# A minibinder against a putative Micrococcales thioesterase

The target is a putative thioesterase family domain protein from Micrococcales.

Target sequence: MDRFPEACVERTVEWVDTDASGHQHNSAILRWVEAAEAELFRSLELPDYFPSAPRVQQVINYQAKLWFGQRITATVRIQALGRTSLTMAFQVTSDAGEVAAHGTVTTVHVPNGSTTARPWPEHFVKAVQGS

Starting binder: GDYDFRIEIFFLFDDDGNAYVLFIVRVDGKTYEAYAPLVAANGDDYDVDYVDFDFDGSSTVTLEASYDGDNNPAVTVSADFQ

The predicted pose of the binder on its target:
């Protein structure tokens, strides 16, 4: 069975990640997800991904609060690879196993100098599909 | 938990190249939509005005989105549920 790549990062909820109530800003979740996404494409050795893959959709389901000092894991996994698009699933969990947020990010391949989506290059496809 | 809402964010361009963001927020079984233009600022960077949703007079979700010329959209999300 083929399995798409994934990556994770671990973080502690810092004071800068919270508001006056002591729970996380909802934007902290997005920053942690982006860090995991960066780790994913670094591990796949695809440095040209970010400048050539603008986001076209983000879906975030917020399910639980995170509090100052909690440990979290942000995980990003490639969910689907289309001819010109990529969908990744993400999840942010606390060290107690509770899901604080989950969702998807969809990007399209728009290489430098292009105004339209283009097929992913073959080396990208091979890296994502695990060859 | 006591934190249960969903946000969808679409980055859109019209035929003239104007940029917009569509926010769709779902909370308590209700869906709210807002369109906001991304206003060009200092070259290729785009910003959107601050957008508030007021769901029941006591709960709000505040969204702000921008899109820089390096294909790095930024979205700030604040939520205050009573």

Every structure and outcome here reflects a computational prediction of the interface, and none is a laboratory measurement.

## The binder's loops and outer strands

Step 1 changes binder tyrosine 3 to leucine and asparagine 42 to lysine, both in loops, and is predicted to be neutral. The binder has no reliable placement before or after, and the start remains the running best.

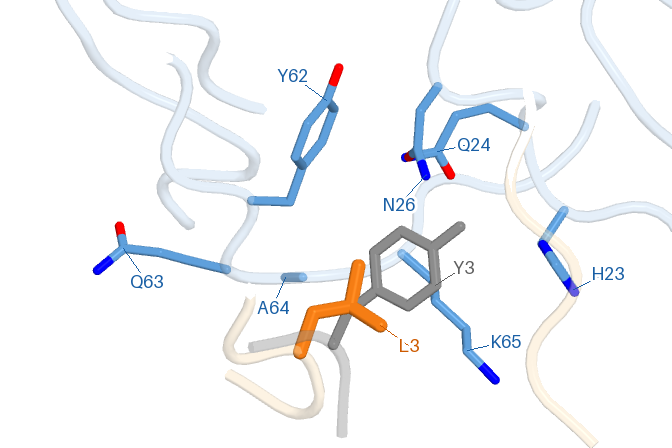
Tyrosine 3 to leucine near target Asn26 and Tyr62 to Lys65, with the old side chain gray, the new one orange and target residues blue. In every panel, a dashed line is a polar contact in that particular model; the text follows the consensus of the predictions, so the two can differ.

Step 2, glycine 1 to threonine at the tip and glutamate 8 to phenylalanine in the first strand, is computed to be unfavorable. With the docking still uncertain, no contact explains the result, and the pair is dropped.

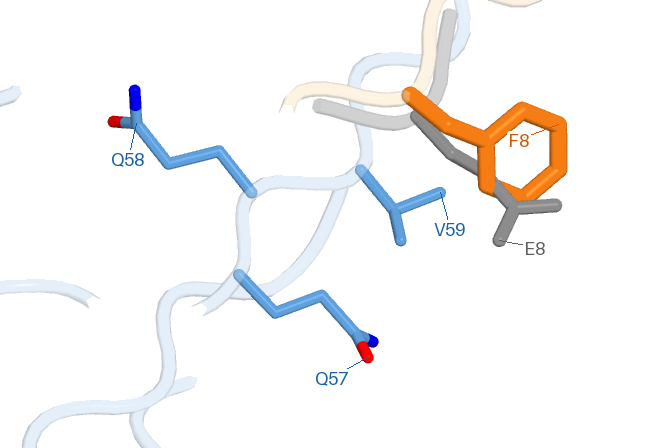
Glutamate 8 to phenylalanine, with target Gln57, Gln58 and Val59.

In step 3, aspartate 70 to tyrosine and asparagine 72 to arginine are predicted to strengthen binding and become the running best. A defined interface appears. Binder Tyr70, in a loop, grazes target Phe50 and Pro51, while Arg72, in the sixth strand, forms a salt bridge with target Glu34. A ring plausibly suits that nonpolar patch better than a carboxylate, though either substitution could be responsible.

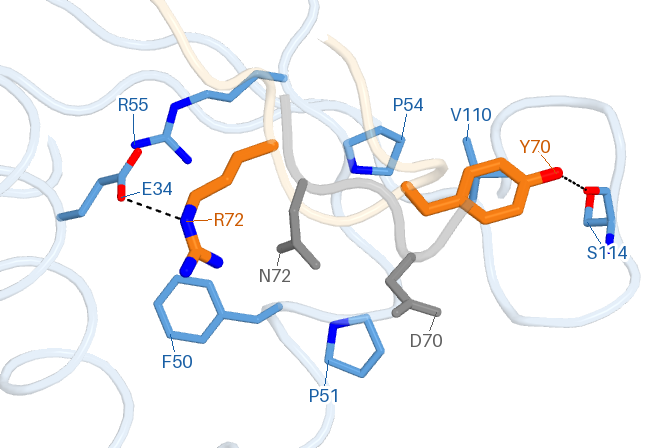
Aspartate 70 to tyrosine and asparagine 72 to arginine, with target Glu34, Phe50, Pro51 and Arg55.

Step 4, phenylalanine 81 to isoleucine, is predicted to leave binding unchanged and is not kept. Neither side chain at this end of the binder makes a lasting target contact.

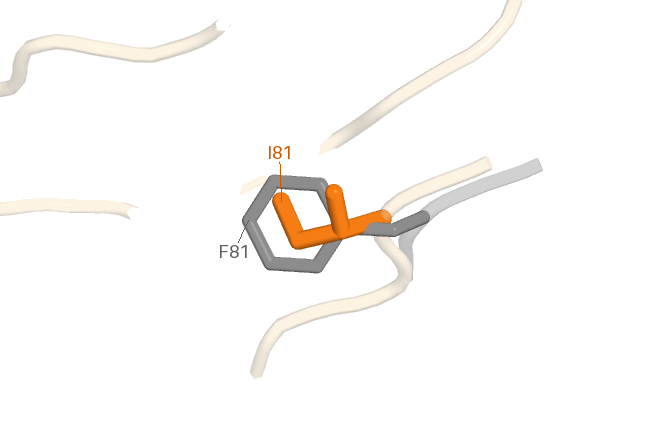
Phenylalanine 81 to isoleucine, with no target residue close enough to draw.

## Along the target strand from Val56 to Tyr62

Step 5 combines glutamate 8 to alanine, phenylalanine 11 to valine and tyrosine 70 to glutamate. It is predicted to weaken binding greatly and is discarded. In the running best, binder Glu8 rests on target Val59, and Phe11 both lies against target Val56 and hydrogen-bonds to its backbone. The variant has no dependable placement. Shrinking these side chains and returning a charge beside target Phe50 could each contribute.

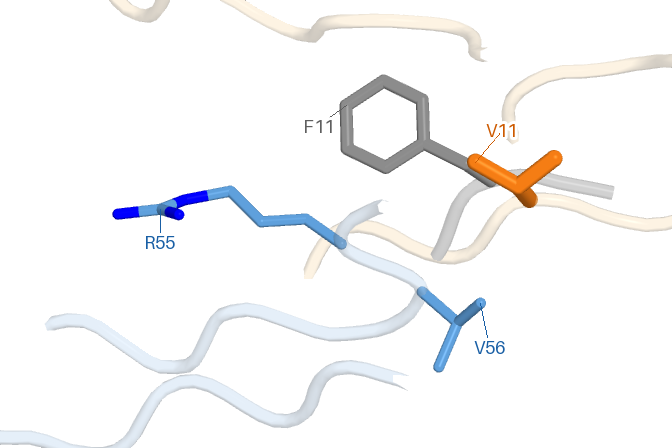
Phenylalanine 11 to valine, with target Arg55 and Val56.

For step 6, glutamate 8 to methionine, isoleucine 9 to phenylalanine and proline 73 to alanine are computed to be strongly unfavorable, so none survives. Binder Ile9 had paired backbones with target Gln58, Glu8 had covered target Val59, and Pro73 had leaned on target Arg55. The docking becomes uncertain, with no way to single out a cause.

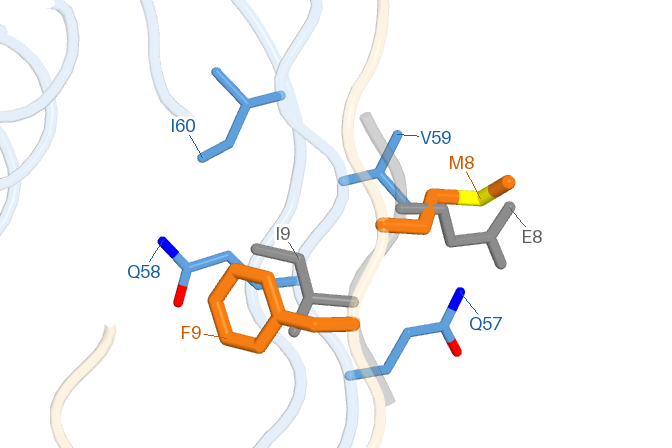
Isoleucine 9 to phenylalanine and glutamate 8 to methionine, with target Gln57 to Ile60.

Step 7, serine 78 to arginine in the sixth strand, is predicted to be neutral and is set aside. The serine only brushes target Asn26. Arginine also reaches toward target Asp19 but forms no salt bridge, and binder Pro73 loses its contact with target Arg55.

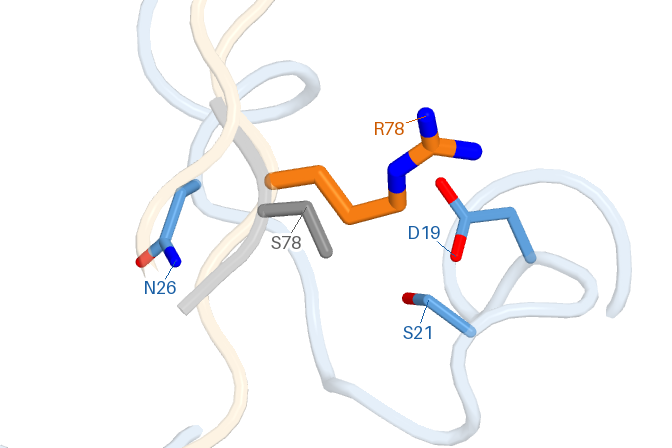
Serine 78 to arginine, with target Asp19, Ser21 and Asn26.

Step 8 brings arginine 6 to tyrosine, isoleucine 9 to phenylalanine and alanine 79 to tyrosine, a set predicted to be highly deleterious and not retained. Binder Arg6 had stretched across target Val59 and Asn61, Ile9 had paired with target Gln58, and Ala79 had just reached target Asn26. No clear binding mode remains, perhaps because the added rings crowd the interface.

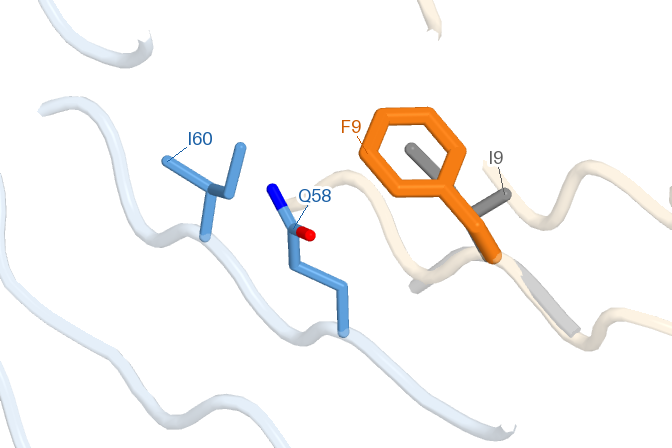
Isoleucine 9 to phenylalanine, with target Gln58 and Ile60.

In step 9, glutamate 8 to serine, isoleucine 9 to asparagine and alanine 79 to glutamine are predicted to diminish binding sharply, and the running best stands. The binder again lacks a settled position. Serine offers less cover for target Val59, and asparagine favors strands less than isoleucine does, which may loosen the pairing with target Gln58.

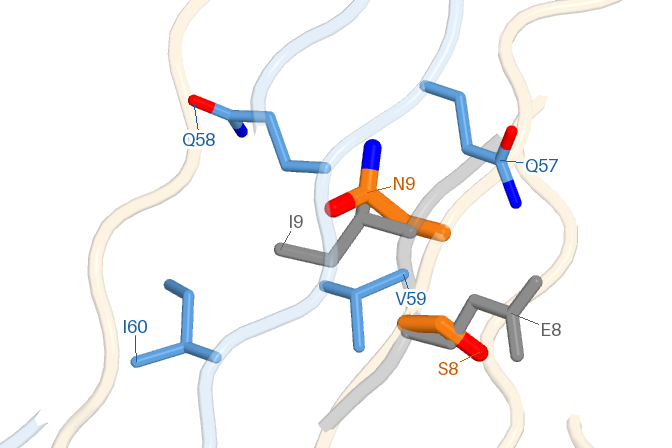
Isoleucine 9 to asparagine and glutamate 8 to serine, with target Gln57 to Ile60.

Step 10, isoleucine 7 to tyrosine alone, is computed to be very unfavorable and is rejected. Binder Ile7 hydrogen-bonds to target Ile60, backbone to backbone, and nestles against target Tyr62. With tyrosine the model no longer places the binder reliably, which suggests a space suited to a compact aliphatic group and too tight for a phenol ring.

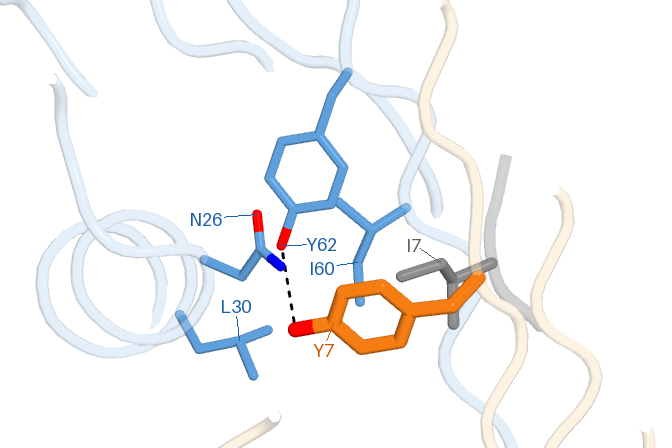
Isoleucine 7 to tyrosine, with target Asn26, Leu30, Ile60 and Tyr62.

Step 11 pairs glycine 1 to serine with phenylalanine 10 to asparagine. Predicted to boost binding, it becomes the running best. Binder Phe10 simply lay against target Gln57, whereas Asn10 hydrogen-bonds to it, and Ser1 gains a faint contact with target Gln63. Matching amide to amide is a plausible explanation, although the substitutions are not tested apart.

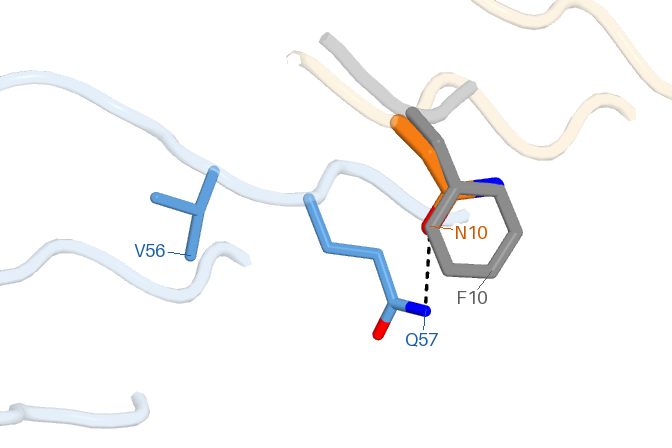
Phenylalanine 10 to asparagine, with target Val56 and Gln57.

## Around target Asn26, Tyr62 and the adjoining strand

Step 12, tyrosine 3 to isoleucine with threonine 76 to aspartate, is predicted to weaken binding and is dropped. Binder Tyr3 hydrogen-bonds to target Asn26 and contacts Tyr62, Ala64 and Lys65. Ile3 sits against target Tyr62, Gln63 and Ala64 but lacks that bond. Position 76 skims target Ser27 either way, while binder Val77 comes away from target Tyr62. The cost may lie in the lost contacts or in aspartate's poor strand propensity.

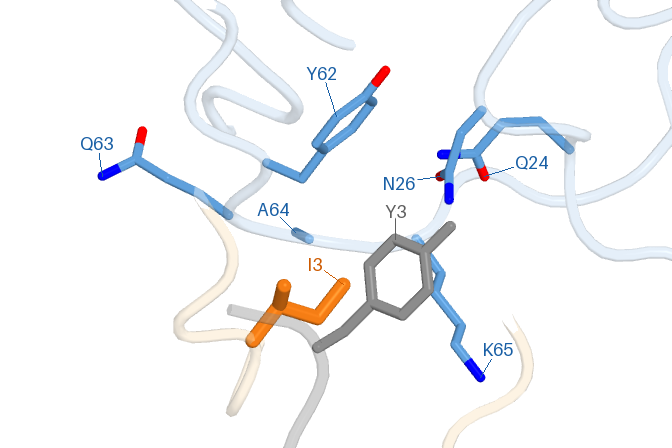
Tyrosine 3 to isoleucine, with target Asn26 and Tyr62 to Lys65.

Phenylalanine 5 to leucine and alanine 79 to leucine, in step 13, are predicted to be neutral and are not adopted. Binder Leu5 preserves the backbone pairing and side-chain contact with target Tyr62, and Leu79 meets target Asn26 more fully than alanine. Binder Asp2 gains contacts along target Gln63 to Lys65, but Val77 loses its hydrogen bonds to target Ser27, so gains and losses may cancel.

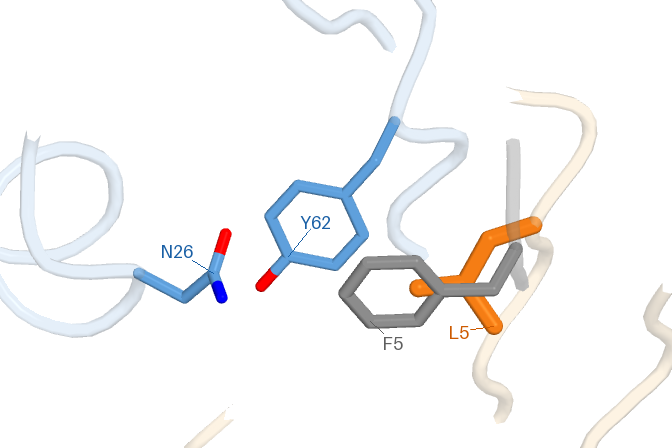
Phenylalanine 5 to leucine, with target Asn26 and Tyr62.

Step 14, isoleucine 9 to asparagine with valine 75 to phenylalanine, is computed to be heavily unfavorable, leaving the running best in place. Binder Asn9 keeps the backbone bond to target Gln58 but loses the side-chain contact. Phe75, like valine, hardly reaches target Leu30 and Gln58. Binder Tyr3 and Val77 also lose contacts at target Asn26 and Ser27, hinting at a wider shift.

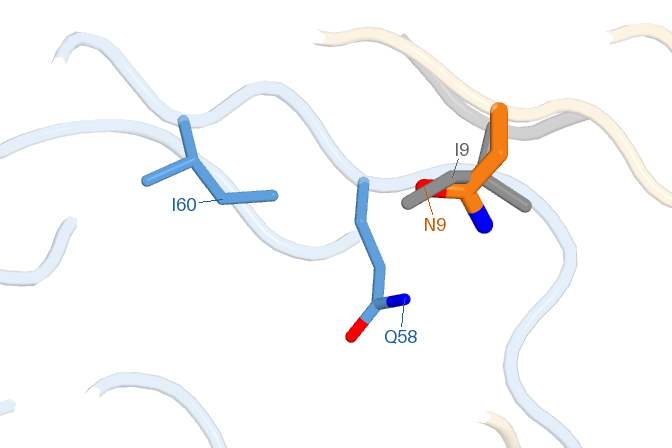
Isoleucine 9 to asparagine, with target Gln58 and Ile60.

Step 15 joins tyrosine 3 to isoleucine, phenylalanine 5 to leucine and serine 78 to phenylalanine. The trio is predicted to be beneficial and becomes the running best. Binder Ile3 gives up the bond to target Asn26 but now pairs backbones with target Gln63 and lies along Tyr62 to Lys65. Leu5 holds onto target Tyr62, and Phe78 lightly meets target His25, which serine did not. Against that, binder Val77 loses a hydrogen bond to target Ser27, and Asp80 nears the like-charged target Asp19. Longer strand pairing may help, but Ile3 also appeared in step 12, so its effect seems to depend on its companions.

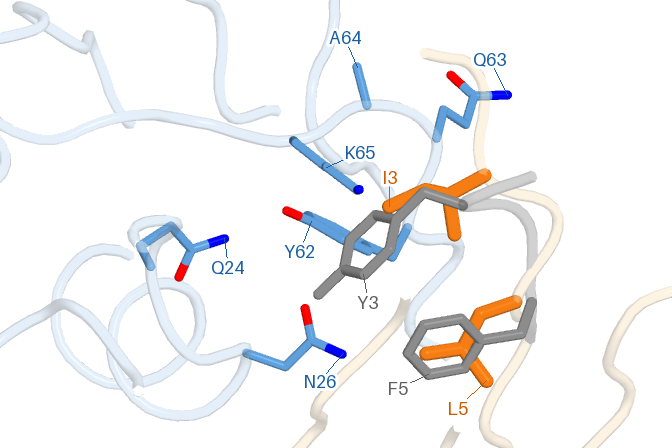
Tyrosine 3 to isoleucine and phenylalanine 5 to leucine, with target Asn26 and Tyr62 to Lys65.

In step 16, isoleucine 9 to valine and aspartate 68 to serine are predicted to diminish binding severely and are discarded. Binder Val9 retains the backbone bond to target Gln58 without isoleucine's side-chain contact. Ser68, in the fifth strand, cannot keep aspartate's salt bridge to target Arg55. Binder Phe11, Tyr70 and Arg72 lose contacts with target Arg55, Phe50 and Pro54 respectively, although Pro73 gains one with Arg55. The bridge may organize this corner, but the shorter residue 9 could also be responsible.

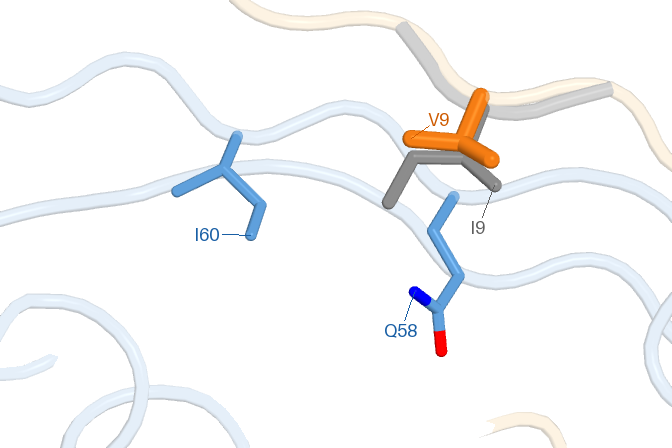
Isoleucine 9 to valine, with target Gln58 and Ile60.

Step 17, alanine 79 to leucine by itself, is predicted to strengthen binding and is carried forward. Alanine only grazed target His25 and Asn26, while leucine settles against Asn26 and Tyr62, apparently filling spare room. Binder Phe81 also gains a backbone hydrogen bond to target His23 and a contact with Lys65. The same substitution came in the neutral step 13, so its surroundings probably matter.

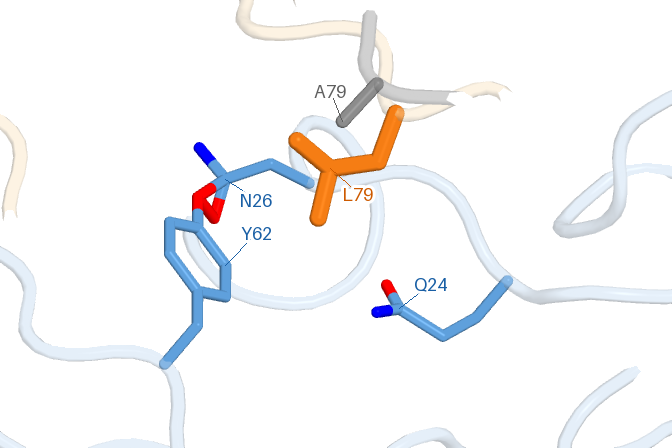
Alanine 79 to leucine, with target Gln24, Asn26 and Tyr62.

## The target loops at Arg55 and His23

Step 18, arginine 72 to glutamate with phenylalanine 81 to leucine, is predicted to be strongly deleterious and is not kept. Binder Arg72 now lies across target Phe50 and Pro54 and hydrogen-bonds to the Ala53 backbone, despite the nearby positive Arg55. Glu72 forms a salt bridge with target Arg55 but abandons Phe50 and Ala53. Meanwhile, binder Asp68 loses its own bridge to Arg55, and Ile9 and Phe11 lose side-chain contacts. Leu81 bonds through its backbone to target Lys65 but gives up phenylalanine's hold on His23. The new charge pair seems only to displace an existing one, though either substitution may carry the cost.

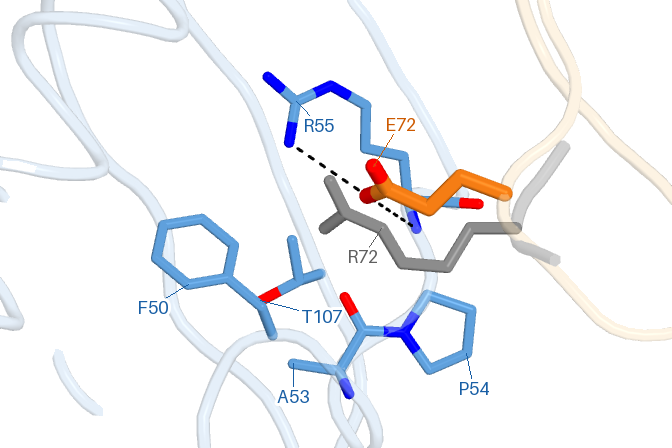
Arginine 72 to glutamate, with target Phe50, Ala53, Pro54 and Arg55.

## What this target wants

The best design overall comes from step 17, with a confidently modelled interface and predicted binding far better than at the start.

Final binder: SDIDLRIEINFLFDDDGNAYVLFIVRVDGKTYEAYAPLVAANGDDYDVDYVDFDFDGSSTVTLEASYDGYNRPAVTVFLDFQ

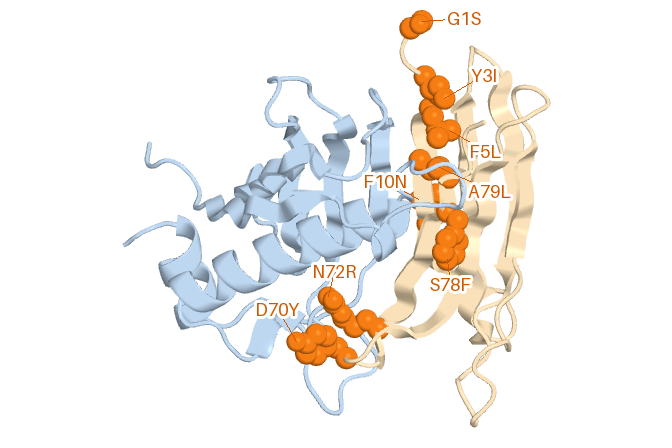
The final complex, with the target pale blue, the binder pale orange and side chains that differ from the start as orange spheres.

The predictions favor a binder strand laid along the target's own, with binder Leu5, Ile7, Ile9 and Phe11 pairing backbones with target Tyr62, Ile60, Gln58 and Val56. Those positions appear to want hydrophobic side chains, particularly isoleucine at 7 and 9. Between them, long polar residues at 6 and 8 cover target Val59, and an amide at 10 complements target Gln57.

At one end, the favored arrangement has binder Asp68 pairing with target Arg55, and Tyr70 and Arg72 covering target Phe50, Pro51 and Pro54. At the other, binder Val77 bonds to the backbone of target Asn26 and Ser27, Leu79 fills the space by target Asn26 and Tyr62, and Phe78 and Phe81 rest on target His25 and His23.

The clearest thing to avoid is tyrosine at binder position 7. The predictions also disfavor replacing Ile9, removing the acid at 68, or putting glutamate at 70 or 72, although each of those comes only in combination with other substitutions.